# Meeting an Acidic Helix: A Nanobody Against a PaRep2b Domain-Containing Protein

The most distinctive feature of this site is a glutamate on an exposed helix, with a second glutamate beside it and a small alanine a turn further along. A binder here must satisfy negative charge and cover a modest greasy surface with the same few loops. The target is a PaRep2b domain-containing protein from an unclassified *Pyrobaculum*, and the binder is a nanobody, a single antibody domain that makes contact mainly through three loops, CDR1, CDR2 and CDR3.

Every structure described here was modelled, and computation, not experiment, decided whether each change was taken to strengthen, weaken or preserve binding. Whether any of these designs binds in reality is unknown. Residues are numbered sequentially along each chain as shown.

Target sequence: MEEGRSRSALRLVGLERDGVKVLDVKTEEKDDKLYVTLRAEVDGAAGEYKITFYREGSGARRLMFYVKGEEAVARVVKLVEVLTGERPSVAERPDGLTRIGGAGRHIDALARYEELREAIERWSNR

Starting nanobody: DVQLQASGGGSVQAGGSLRLSCVASQNISNAYFVGWYRQVPGSQRERVALILSSVILYAGSVEGRFTISRDNAKNSIYLQMNNLKPEDSAVYYCRALFKNSYWGQGTQVTVSS

Here is the predicted structure of the unmutated complex.
Amino acid sequence: MEEGRSRSALRLVGLERDGVKVLDVKTEEKDDKLYVTLRAEVDGAAGEYKITFYREGSGARRLMFYVKGEEAVARVVKLVEVLTGERPSVAERPDGLTRIGGAGRHIDALARYEELREAIERWSNR
Amino acid sequence: DVQLQASGGGSVQAGGSLRLSCVASQNISNAYFVGWYRQVPGSQRERVALILSSVILYAGSVEGRFTISRDNAKNSIYLQMNNLKPEDSAVYYCRALFKNSYWGQGTQVTVSS
């Protein structure tokens, strides 16, 4: 049972939890957004997962994935739940893509990982 | 290897109700998703309802009338179908996705006007 907090920083690359194994991470800031690309295995299936961090007009921090196909959606939902401990939103779009989204709680959870902390903090403080 | 057995189909007049059941040969609590699909002859199979982790999705044509649920203790997936319409007539298939996708054999629903 956790008592204190801060188990400080977690490492994302090499993480293996609940069938999710993160192999690599790359970040790129462009315009007012942060892009994070994860290479990960989800139940043994390797994939590349692109997360876009953006702000709504209100200033609210958001993240999103756009994915096509039910199996890809299922893997992204699991990835988000394993990495953040929080449920994502899921919305089907008219163009056949599915938008999977997160809010400040998901972003703060991701910022606990060493490889993402500085990029997320820098992007958040803009 | 997972086997799914669907049941509960039948004939009903428009406005009626049916409850479909799907029993899995193993624990479904670890499935990525479970769902119900339907197929009308000459058309491709379409998604009706899906439980995906903590999210439930419905086809727009059934939203408000159908309810998907599951009972992990019984390894079962259900579809409660209310206010049935002739256009709901189809073969209904349950599905569970683990590493692989597994499908039930289908159960016929026929709604007469």

The glutamate pair is E70 and E71, and the alanine is A74. Along the same target helix lie V73, R75, V77, K78 and E81. Nearby are D43, R87 and P88 in loops, and V90 and E92 in a strand. In the starting model, the binder's R95 formed salt bridges with E70 and E71, its framework residue R47 did so with E70 and E92, and F33, L52 and V55 covered less polar ground. This starting design was the first current lead.

## Around the glutamate pair: CDR3 and CDR1

The first mutant carried S101->R, a change near the end of CDR3. The serine made only slight contact with the target's E71. Arginine brought a positive charge towards an acidic neighbourhood, yet the change was predicted to be harmful, and the starting design stayed in the lead. The model of the mutant did not settle on a reliable arrangement, so there are no new contacts to read. Perhaps the much larger side chain was hard to fit, but the contacts do not show this.

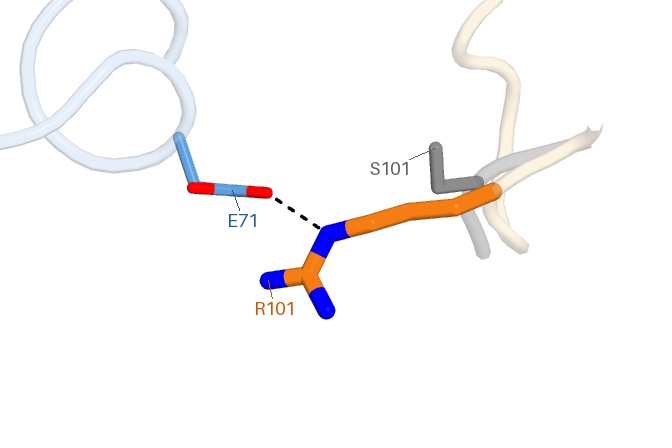
Close-up of S101->R near the target's E71, with the old side chain in gray, the new one in orange and the target residue in blue. Throughout, dashed lines are the polar contacts of just the one model drawn; the discussion ignores those that don't recur across predictions.

F33, in CDR1, lay against the target's E70 and A74, its ring covering the alanine beside the acidic pair. The next mutant made the change F33->W, exchanging one aromatic side chain for a bulkier one. It too was predicted to be harmful, so the lead did not change. No dependable placement emerged for W33. The likeliest reason is size: tryptophan is larger than phenylalanine, and the space may not have admitted it.

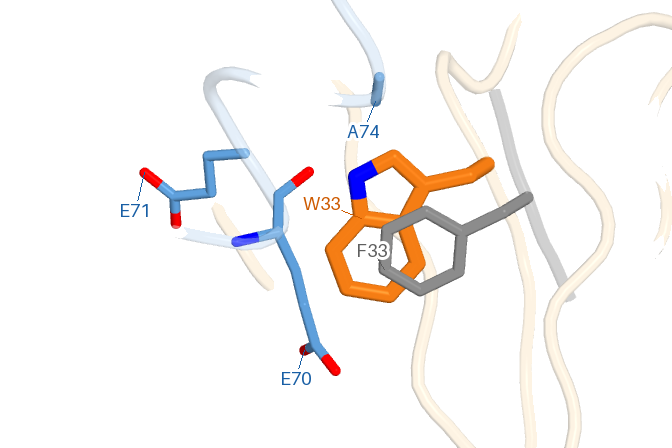
Close-up of F33->W with the target's E70, E71 and A74.

The same position was then given a smaller, non-aromatic side chain, F33->I, again replacing a residue that touched E70 and A74. This change was predicted to be harmless, with binding about level with the current lead, which was kept. I33 still met E70 and A74 and also reached E71, while the binder's L50 gained contact with E70. An aromatic ring therefore seems dispensable here, provided the replacement is greasy and not too large.

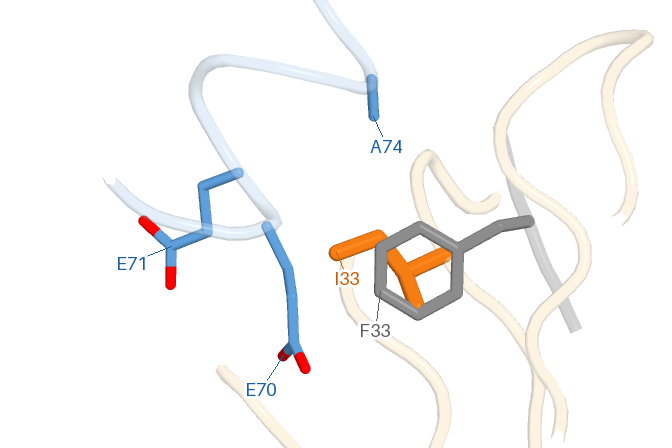
Close-up of F33->I with the target's E70, E71 and A74.

Attention moved to R95 in CDR3, the arginine that formed salt bridges with both E70 and E71. The change R95->N kept a polar side chain but removed its positive charge. The mutant was predicted to be harmful and was not carried forward. Its modelled interface was too uncertain to assign contacts to N95. The loss of charge offers a sensible explanation, since a neutral asparagine cannot form a salt bridge with either glutamate.

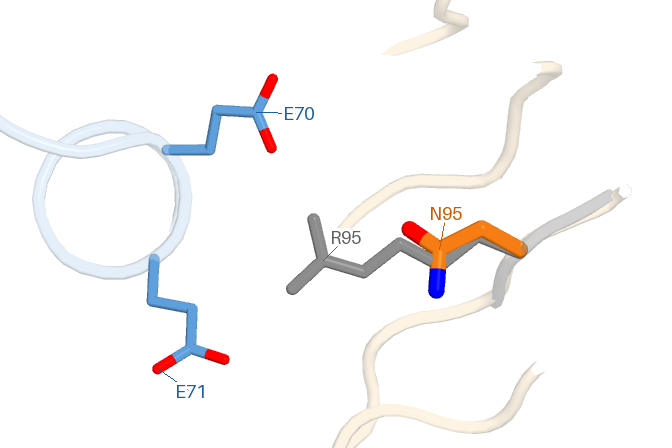
Close-up of R95->N, with the variant laid onto the earlier design's pose, beside the target's E70 and E71.

L97, also in CDR3, rested against the target's E71. The mutant L97->R replaced a greasy side chain with a long, positively charged one. Its predicted effect was harmless, and the starting design remained the current lead. R97 kept touching E71 and added a salt bridge to it, but it also sat close to the target's R75, which carries the same charge. Elsewhere, L57 gained contact with E92, Y32 lost its contact with R75, and R47 lost its salt bridge with E70. The attraction to E71 was probably offset by these less favorable effects.

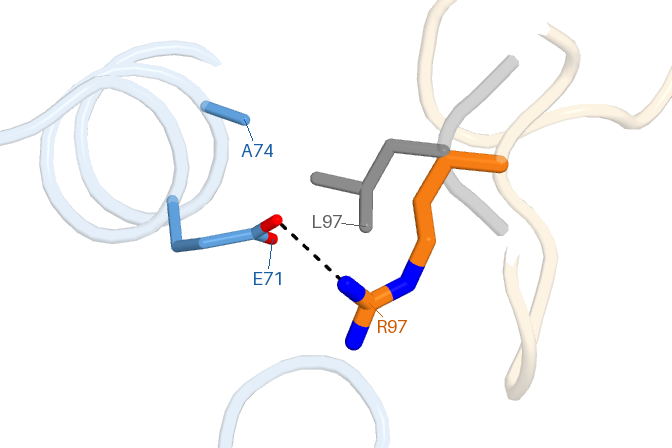
Close-up of L97->R with the target's E71 and A74.

## The strand edge and the helix again: CDR2 and CDR1

At the other side of the interface, V55 in CDR2 covered V90 on the target's strand. The mutant V55->I enlarged this side chain slightly without altering its greasy character. The change was predicted to be harmless, leaving the lead where it was. I55 held on to V90 and extended to S89, while the neighboring S54 lost its hydrogen bond to E81. A small gain in greasy surface may have been balanced by that lost polar link.

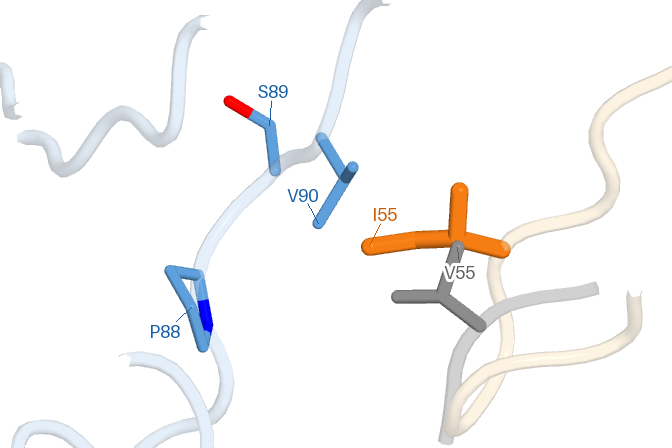
Close-up of V55->I with the target's P88, S89 and V90.

F33 was changed once more, this time as F33->H. The phenylalanine in the current lead still covered E70 and A74; histidine would keep a ring but make it more polar. The prediction was harmful, and the change was dropped. The model gave no trustworthy position for H33. Polarity is a plausible cause, because a more polar ring is less suited to covering A74 even with an acidic residue close by.

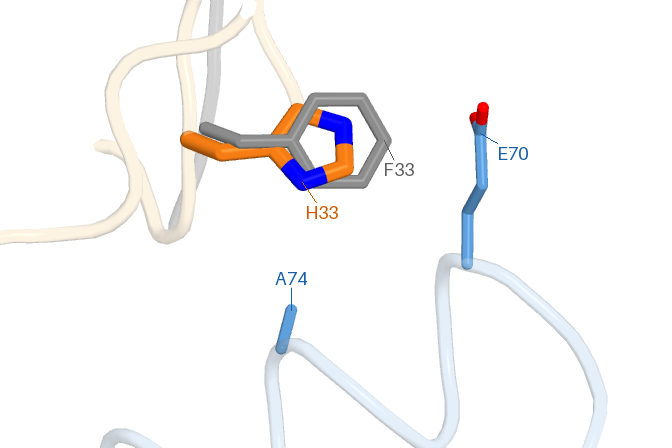
Close-up of F33->H with the target's E70 and A74.

## The alanine and valine face: CDR2

L52, in CDR2, filled the middle of the interface, touching V73, A74 and V77 on the target helix. The mutant L52->F offered that greasy face a larger, aromatic side chain. This was predicted to be harmless, so the current lead stood. F52 kept all the old contacts and added E70. Around it, R47 and L50 also gained contact with E70, and L57 with A91, but Y32 lost R75, Y37 no longer packed against E70, and R95 lost its salt bridge with E70. Better greasy coverage appears to have been paid for elsewhere.

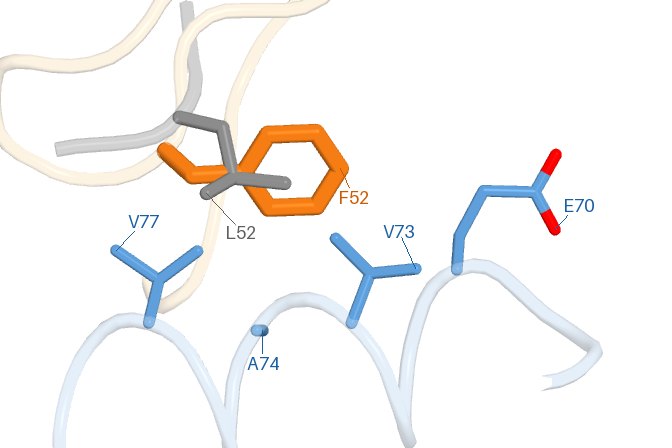
Close-up of L52->F with the target's E70, V73, A74 and V77.

Next came L52->P, putting a compact, rigid ring where leucine had covered V73, A74 and V77. The change was predicted to be harmful and was left behind. P52 had no reliably modelled contacts. Proline is shorter in reach than leucine and restricts the backbone, and either property could have disturbed this part of CDR2.

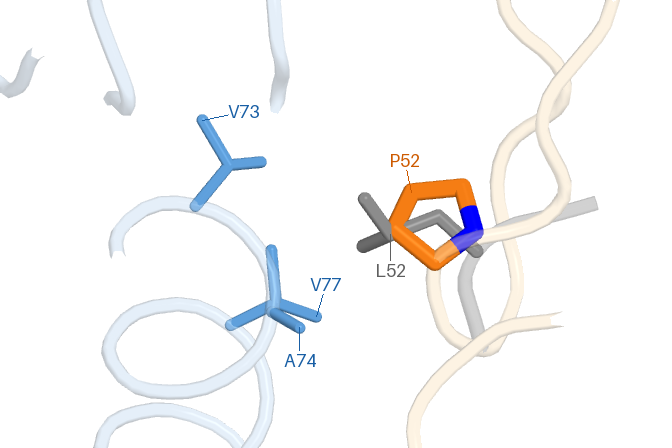
Close-up of L52->P with the target's V73, A74 and V77.

A further mutant, L52->G, removed the side chain altogether from the same greasy patch of V73, A74 and V77. It was predicted to be harmful as well, and the lead was unchanged. Again the model was too unsure to show what replaced the old interface. The simplest inference is that glycine, having no side chain, left the alanine and valines uncovered.

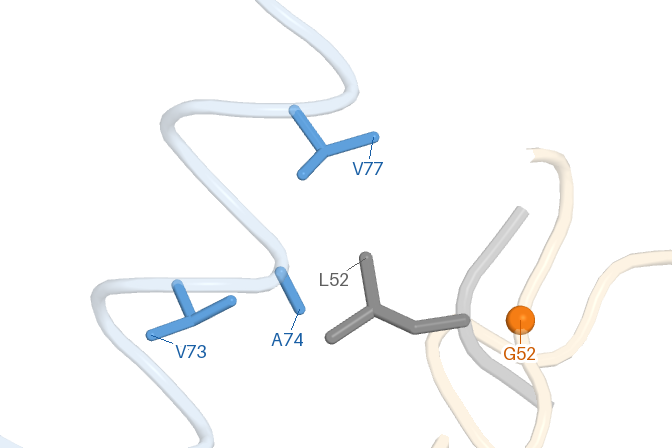
Close-up of L52->G with the target's V73, A74 and V77.

One residue along, S53 made a hydrogen bond to the target's E81, towards the far end of the helix. The mutant S53->P replaced this small polar residue with a rigid one. Its predicted effect was harmful, and the starting design was retained. No settled contacts could be assigned to P53. Proline's restriction of the loop is a likely contributor, although the model cannot confirm it.

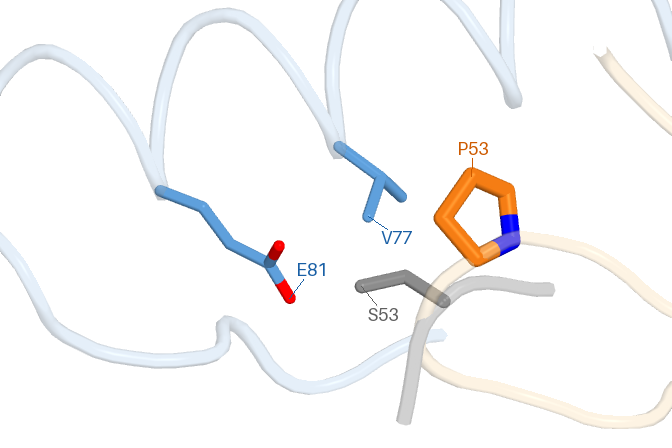
Close-up of S53->P with the target's V77 and E81.

## The outer loops: CDR3 and the tip of CDR1

K99, in CDR3, made only fleeting contact with the target's D43 and R75. The mutant K99->G took away its long, charged side chain. The change was predicted to be harmless, and the current lead was kept. G99 had no lasting contact with the target, while L50 gained contact with E70 and the backbone of S54 formed a hydrogen bond to E81. The lysine had contributed little, so there was probably little to lose.

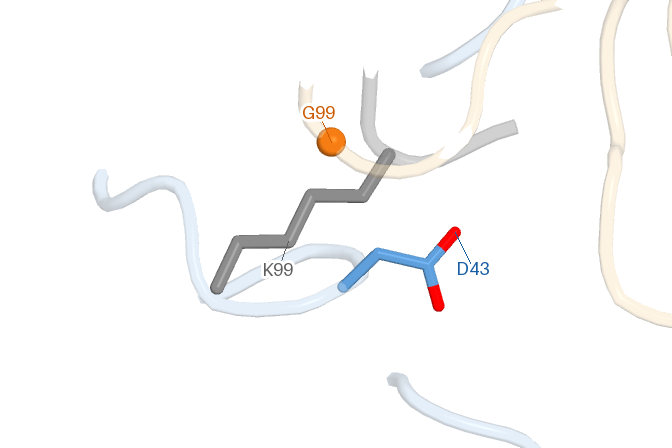
Close-up of K99->G near the target's D43.

L97 returned, still lying against E71 in the current lead, now with the change L97->P. This swapped a flexible greasy side chain for a shorter, rigid one. The mutant was predicted to be harmful, so L97 stayed. Its contacts could not be read from an unsettled model. Because arginine had been tolerated here, loss of leucine's greasy character alone is a poor explanation; proline's rigidity is a better candidate.

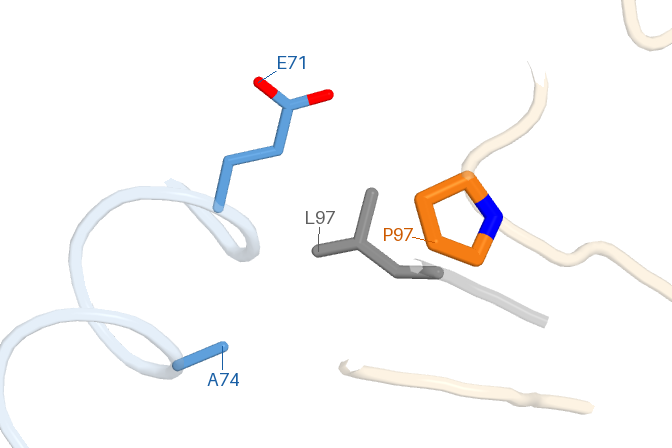
Close-up of L97->P with the target's E71 and A74.

Y32, in CDR1, spread across the target's V42, D43, A74, R75 and K78, and hydrogen-bonded to D43. The mutant Y32->L gave up both the ring and the hydroxyl group for a smaller, wholly greasy side chain. The change was predicted to be very helpful, by a large margin, and this mutant became the current lead. L32 kept A74, R75 and K78 but left V42 and D43. L50 gained contact with E70, while R47 lost its salt bridge with that residue. Leucine may suit the ground beside A74 better than a polar-tipped ring, but the contacts do not account for the size of the gain.

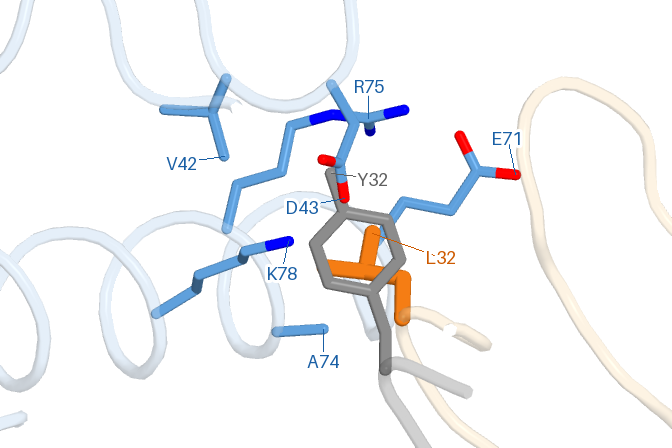
Close-up of Y32->L with the target's V42, D43, E71, A74, R75 and K78.

## The helix face revisited: CDR2 and CDR1

With L32 in place, L52 touched only A74 in the model. The next mutant added L52->M, exchanging a branched greasy side chain for a longer, unbranched one. This was predicted to be helpful, and the design carrying both L32 and M52 became the current lead. M52 kept A74 and reached E70 and V73. Its length and flexibility probably let it cover more of the helix.

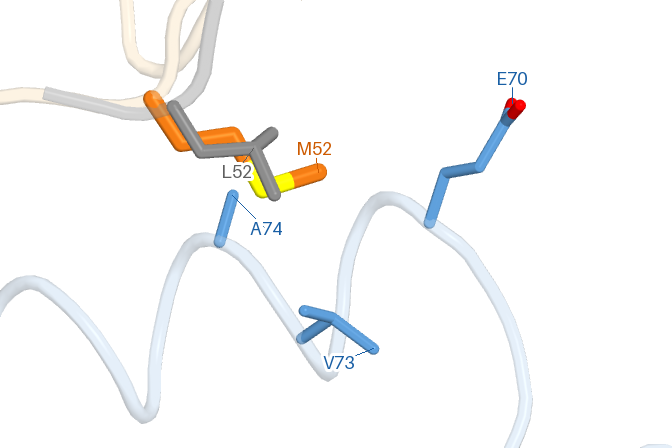
Close-up of L52->M with the target's E70, V73 and A74.

S53 still made its hydrogen bond to E81 in this new lead. The change S53->M set a long, greasy side chain in place of that small polar one. It was predicted to be helpful, and M53 was carried forward with L32 and M52. The hydrogen bond gave way to broader contact with V77, K78 and E81. Greasy cover over V77 probably outweighed the lost polar link.

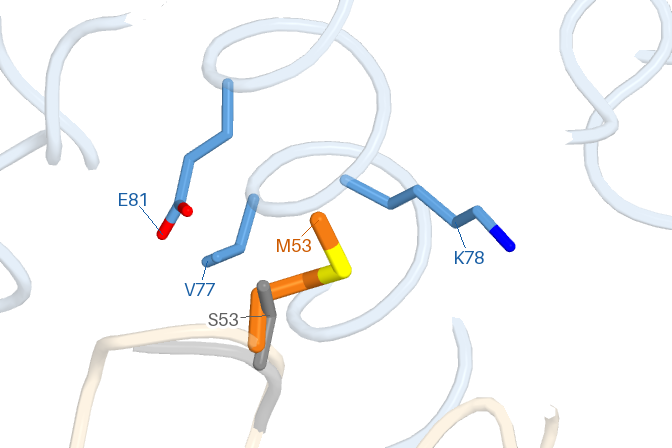
Close-up of S53->M with the target's V77, K78 and E81.

In this improved setting, F33 again touched E70 and A74, and the change F33->W was tried on the current lead. It was predicted to be strongly harmful, and F33 was kept. This time the model did show W33: it touched A74 but not E70, and Y37, L50 and M52 also lost their contacts with E70. The larger ring probably displaced its neighbors from the glutamate.

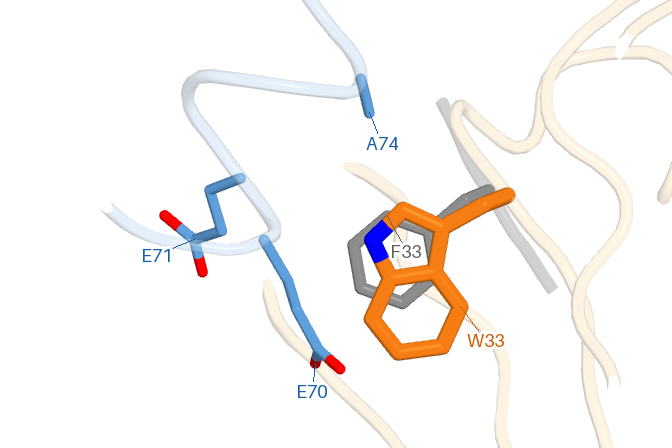
Close-up of F33->W in the current lead with the target's E70, E71 and A74.

The best design overall was therefore the one combining Y32->L/L52->M/S53->M, predicted to bind far better than the starting nanobody.

Best design: DVQLQASGGGSVQAGGSLRLSCVASQNISNALFVGWYRQVPGSQRERVALIMMSVILYAGSVEGRFTISRDNAKNSIYLQMNNLKPEDSAVYYCRALFKNSYWGQGTQVTVSS

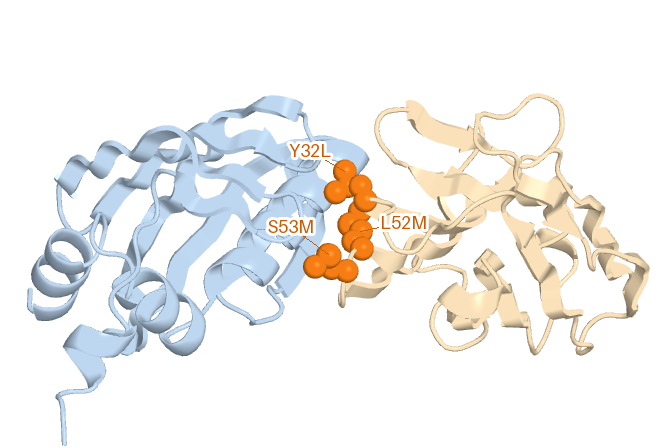
The whole final complex, with the target in pale blue, the binder in pale orange and the side chains that differ from the start as orange spheres.

## What this target wants from a binder

The predictions favor a binder that pairs positive charge with the acidic residues and lays compact or flexible greasy side chains along the helix. R95 should stay positively charged: in the final model it forms a salt bridge with E70, and neutral asparagine was predicted to be harmful. R47 reaches E92, and Y37 and L50 also meet E70, but these positions were never varied, so their importance is inferred from contacts alone.

Position 33 needs a greasy side chain no larger than phenylalanine. Isoleucine was tolerated, whereas histidine, and tryptophan in both settings, were predicted to be harmful. At position 32, leucine was strongly favored over tyrosine. At position 52, a side chain with reach is needed: methionine was favored and phenylalanine tolerated, while glycine and proline were not. Position 53 favored methionine over serine, but not proline.

Position 97 accepted leucine or arginine, and position 55 valine or isoleucine. K99 could be trimmed to glycine without predicted harm, while arginine at position 101 is best avoided, for reasons that remain unclear. Proline was predicted to be harmful at each loop position where it was tried, 52, 53 and 97. More positive charge is not automatically better either, since R75 and K78 lie close to the glutamates.